Client: What is the target, and where does the antibody sit?

Consultant: It is a winged helix-turn-helix domain-containing protein from Baekduia. The site is mostly helical, with neighbouring strands and loops.

Client: Here are the sequences, numbered sequentially along each chain.

Target: MKDLLNSHRRDTRMGEHEDVWSGPGSMLDPDFLSALGHPARLQALVLFEQRPASARELAALVDLSPSATLYHVRKLRDAGLIEQVDSRQRRAFVERVWRTSTTGWADVERMLTDVAARTP

Starting antibody Fv: VH: EVQLVESGGGLVQPGGSLRLSCAASGFLVLLKNIHWVRQAPGKGLEWVASILPILGLISYADSVKGRFTISADTSKNTAYLQMNSLRAEDTAVYYCAREDRSRYERPPIKVLAYWGQGTLVTVSS VL: DIQMTQSPSSLSASVGDRVTITCRASQSISNYLAWYQQKPGKAPKLLIYSASSLQSGVPSRFSGSRSGTDFTLTISSLQPEDFATYYCQQSYSSRTTFGQGTKVEIK

Consultant: All structures and binding outcomes here are computer predictions, not measurements.

Client: The first trial is VH P53S + Y104T. Neither Pro53 in CDR-H2 nor Tyr104 in CDR-H3 touches the target consistently.

Consultant: Computed binding is about level, so the start remains the working design. Neither replacement finds a lasting contact, though the pose moves and VH Arg101 reaches target Glu49.

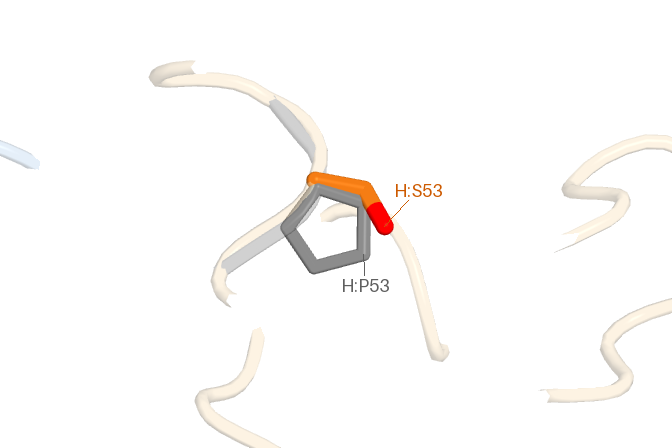
VH P53S, with no target residue near enough to draw; close-ups show old side chains gray, new ones orange and target residues blue. Throughout, dashed lines are the polar contacts of just the one model drawn; some don't hold up in repeat predictions, and the text doesn't count them.

Client: What about VH I54T? Ile54 lies against target Leu42, Gln43 and Val46, and its backbone hydrogen-bonds to Gln43.

Consultant: It ranks about the same and is not kept. Threonine preserves those contacts, perhaps because it shares isoleucine's branching at the beta carbon.

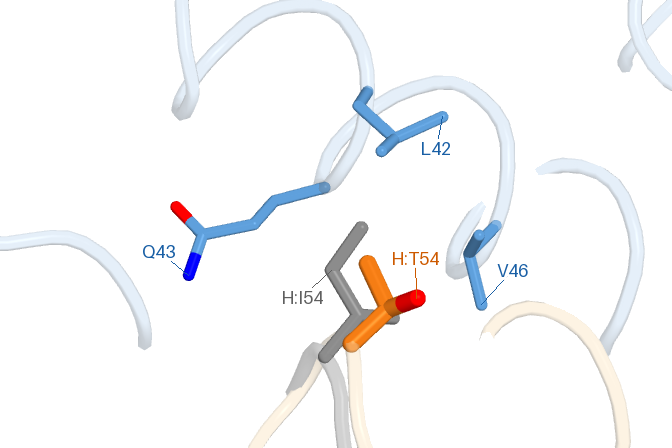
VH I54T with target Leu42, Gln43 and Val46.

Client: And VH L28E? This CDR-H1 leucine rests on target Leu112, Thr113 and Ala116.

Consultant: Computed binding goes down sharply, and the antibody cannot be placed reliably. Burying a charge against that largely nonpolar helix face is probably costly.

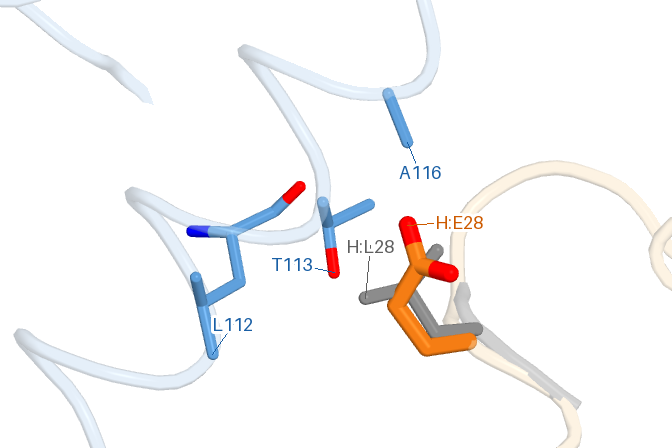
VH L28E, overlaid on the earlier pose, with target Leu112, Thr113 and Ala116.

Client: VH S102N changes a CDR-H3 serine with no persistent target contact.

Consultant: The ranking hardly moves, so serine stays. The pose changes, but asparagine finds no regular partner either.

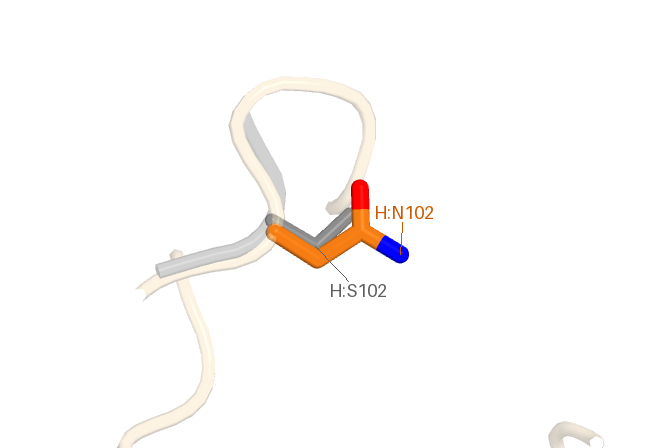
VH S102N, with no target residue close enough to show.

Client: How about VH L57F, where the CDR-H2 leucine only grazes target Leu61?

Consultant: This is expected to be a stronger binder, and it becomes the working design. Phenylalanine settles against Leu61, its larger ring probably spanning a gap that leucine leaves.

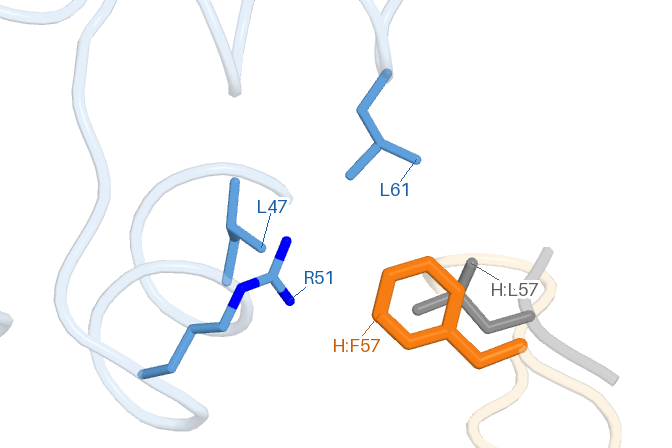
VH L57F with target Leu47, Arg51 and Leu61.

Client: VH K32Y replaces the CDR-H1 lysine that forms a salt bridge with target Glu109.

Consultant: It ranks lower, and lysine stays. Tyrosine touches Glu109 and hydrogen-bonds to it, but a neutral group likely cannot match the charge pairing. Other contacts rearrange too: VH Arg101 leaves target Gln50 for Trp105.

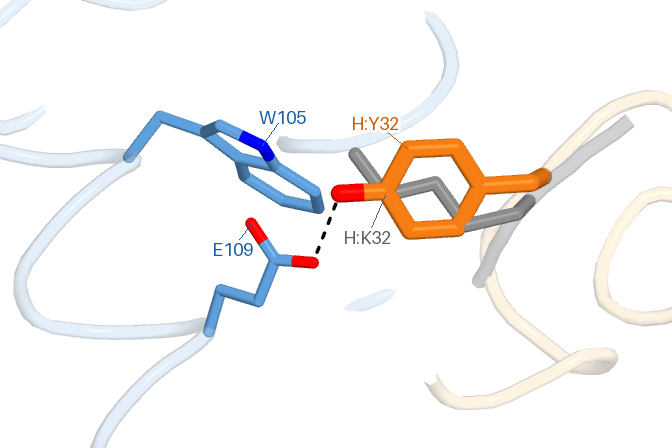
VH K32Y with target Trp105 and Glu109.

Client: What happens with VH L31F? Leu31, also in CDR-H1, nestles against target Leu42 and Trp105.

Consultant: The variant is expected to be a much weaker binder, with no dependable placement. Phenylalanine is still hydrophobic, so the trouble may be a ring too bulky for the space.

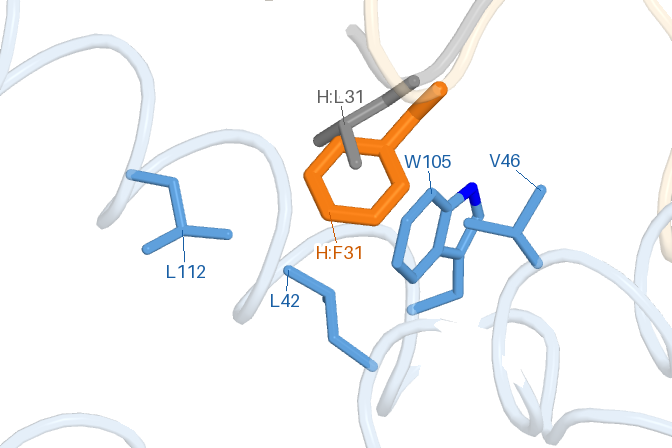
VH L31F, overlaid on the earlier pose, with target Leu42, Val46, Trp105 and Leu112.

Client: In VH F27Q, the original phenylalanine just brushes target Thr113.

Consultant: Computed binding falls steeply, and the pose becomes uncertain. So slight a contact doesn't explain that. The ring may support the shape of CDR-H1.

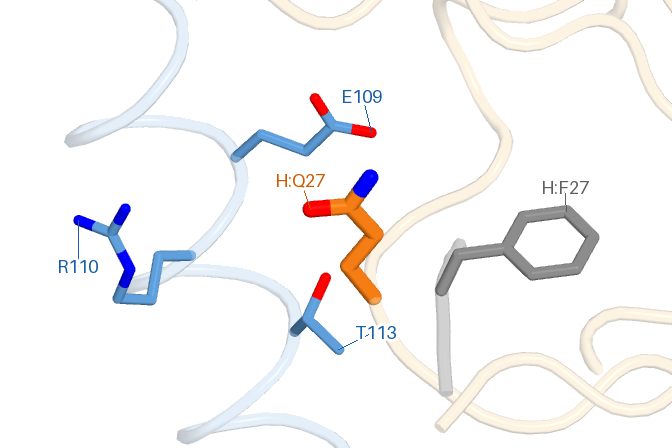
VH F27Q, overlaid on the earlier pose, with target Glu109, Arg110 and Thr113.

Client: And VH L55Y? That CDR-H2 leucine sits among target Gln43, Val46, Leu47 and Leu61.

Consultant: It ranks far lower, without a trustworthy pose. This mostly nonpolar spot probably lacks room for tyrosine's ring and hydroxyl.

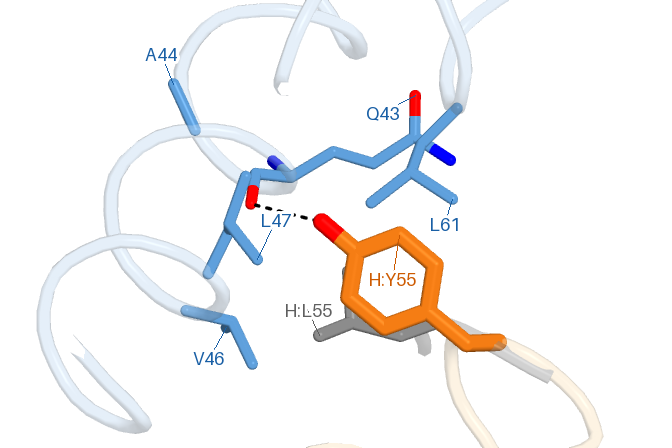
VH L55Y with target Gln43, Val46, Leu47 and Leu61.

Client: VH I54L returns to the isoleucine touching target Leu42, Gln43 and Val46.

Consultant: Computed binding goes down, so isoleucine stays. Leucine keeps the same partners and backbone hydrogen bond, leaving the drop unexplained by contacts. Since threonine is tolerated, beta branching may matter more than hydrophobicity.

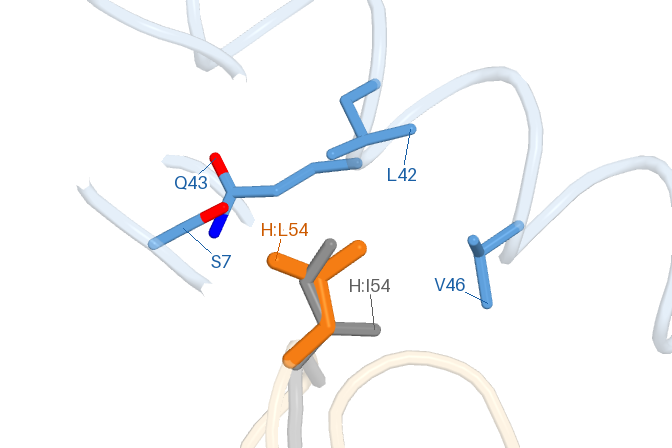
VH I54L with target Leu42, Gln43 and Val46.

Client: Take VH L31Q + F57V. Leu31 meets target Leu42 and Trp105, while Phe57 meets Leu61.

Consultant: Together they are expected to make a far weaker binder, with no reliable pose. Glutamine brings polarity to a hydrophobic patch, and valine may fall short of Leu61, but their effects cannot be separated.

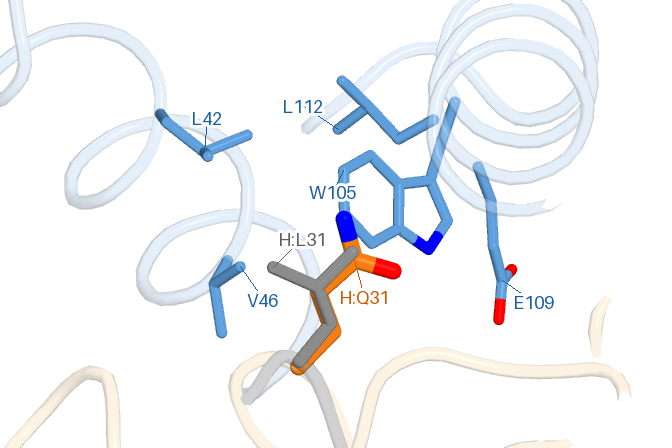
VH L31Q, overlaid on the earlier pose, with target Leu42, Val46 and Trp105.

Client: What of VH F57L + Y104D? Phe57 leans on target Leu61, and Tyr104 has no regular partner.

Consultant: Computed binding is essentially unchanged, and the working design stands. Leucine again only skims Leu61, and aspartate makes no lasting contact. Either aspartate offsets the loss of the ring, or phenylalanine's advantage is less secure than it seemed.

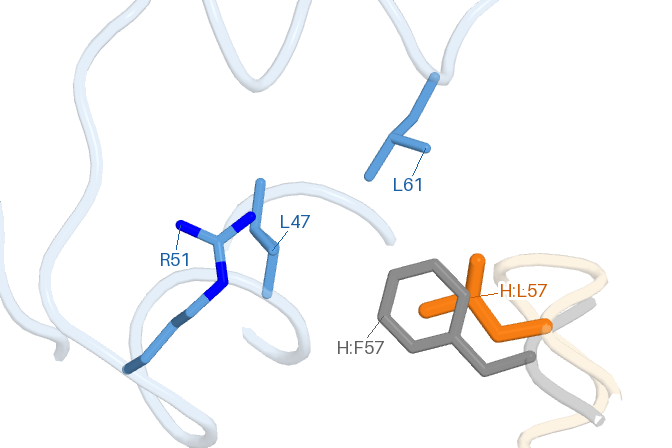
VH F57L with target Leu47, Arg51 and Leu61.

Client: VH R106L changes a CDR-H3 arginine at the fringe of target Val85 and Arg99.

Consultant: Up goes computed binding, and the mutation joins the working design. Leucine fits against target Pro52 and Val85, although VH Arg101 loses a hydrogen bond to the target's Gln50 backbone. Added nonpolar contact and less repulsion from Arg99 are plausible reasons.

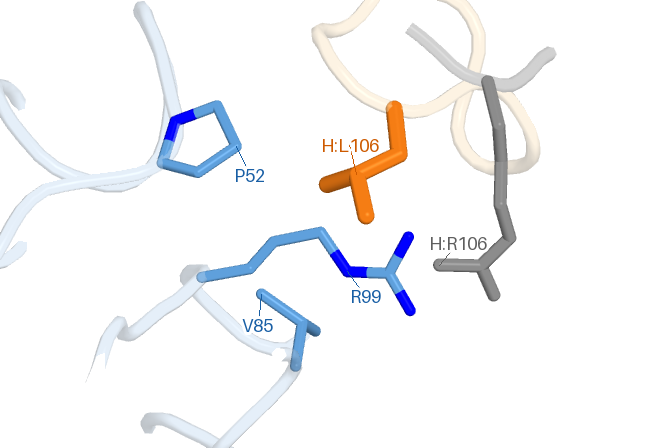
VH R106L with target Pro52, Val85 and Arg99.

Client: How does VH R101L + VL S94D fare? Arg101 touches target Glu49 and Gln50 and hydrogen-bonds to the Glu49 backbone. Ser94, in CDR-L3, has no stable contact.

Consultant: The pair ranks higher, and both mutations enter the working design. Leucine keeps both neighbours without the hydrogen bond, aspartate has no steady partner, and VH Leu31 loses target Leu42. Leucine may suit the nonpolar stems of Glu49 and Gln50, but neither mutation can be credited alone.

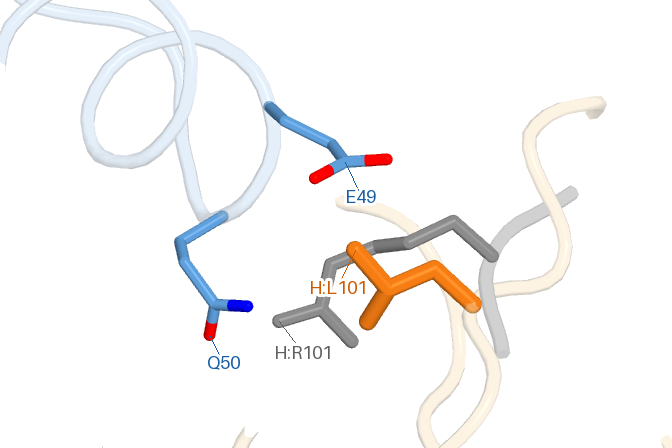
VH R101L with target Glu49 and Gln50.

Client: Consider VH K32R + I54T. Lys32 pairs with target Glu109, and Ile54 contacts Leu42, Gln43 and Val46.

Consultant: Computed binding holds steady, and neither is adopted. The pose adjusts, but arginine keeps the salt bridge and threonine keeps isoleucine's contacts. That fits a preference for positive charge at VH 32 and beta branching at VH 54.

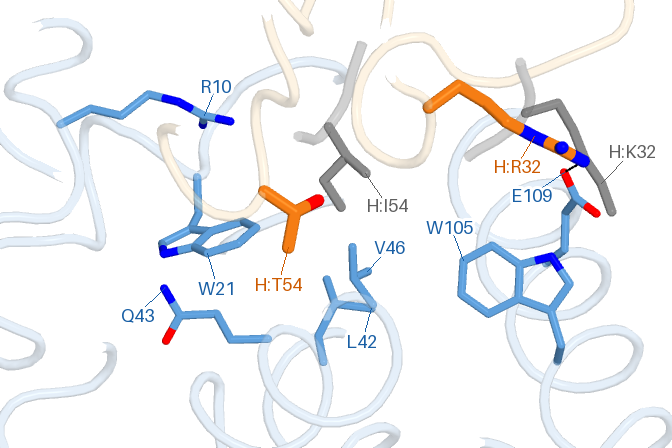
VH K32R + I54T with target Leu42, Gln43, Val46 and Glu109.

Client: And VH P53T, at the proline with no sustained target contact?

Consultant: It ranks alongside the working design, so proline stays. Threonine also fails to engage the target, which probably explains the indifference.

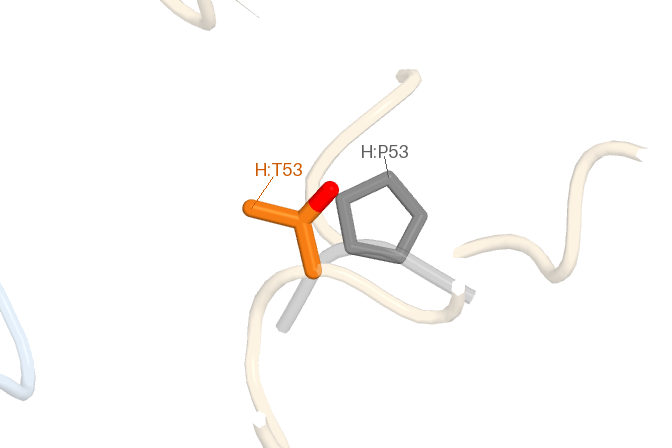
VH P53T, with no target residue within drawing range.

Client: Which design is best overall?

Consultant: The one carrying VH L57F + R101L + R106L and VL S94D. It is expected to be a much stronger binder than the start, with a confidently predicted interface.

Final sequence: VH: EVQLVESGGGLVQPGGSLRLSCAASGFLVLLKNIHWVRQAPGKGLEWVASILPILGFISYADSVKGRFTISADTSKNTAYLQMNSLRAEDTAVYYCAREDLSRYELPPIKVLAYWGQGTLVTVSS VL: DIQMTQSPSSLSASVGDRVTITCRASQSISNYLAWYQQKPGKAPKLLIYSASSLQSGVPSRFSGSRSGTDFTLTISSLQPEDFATYYCQQSYSDRTTFGQGTKVEIK

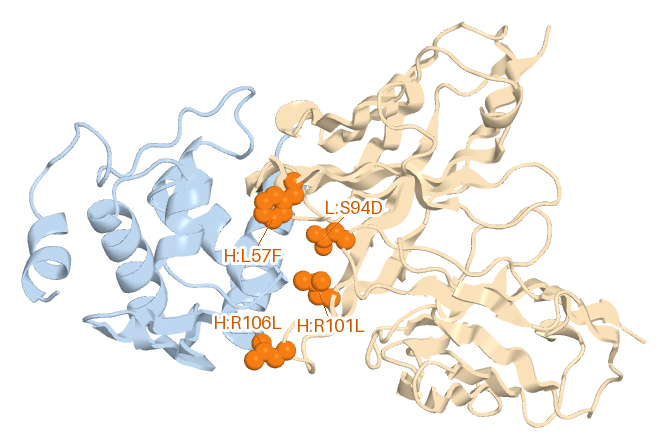
The final complex, with the target pale blue, the binder pale orange and side chains that differ from the start as orange spheres.

Client: So what does this target want from a binder?

Consultant: The predictions favor a largely hydrophobic VH surface. Leucines at VH 28, 31 and 55 cover target Leu112, Trp105 and the Val46 and Leu47 patch, respectively, with VH Leu52 also against Val46. VH 54 suits a beta-branched residue, its backbone bonded to target Gln43. Leucine at VH 106 suits target Pro52 and Val85. Less certainly, phenylalanine at VH 57 suits target Leu61, and leucine at VH 101 suits Glu49 and Gln50.

Charge belongs where it has a partner: lysine or arginine at VH 32 for target Glu109, and VH Arg103, never varied here, for Glu49. VH 53, 102 and 104 appear tolerant.

The predictions argue against an acid at VH 28, aromatic rings at VH 31 or 55, tyrosine at VH 32, leucine at VH 54 and arginine at VH 106, near target Arg99. They also favor keeping VH Phe27, despite its slight contact with the target.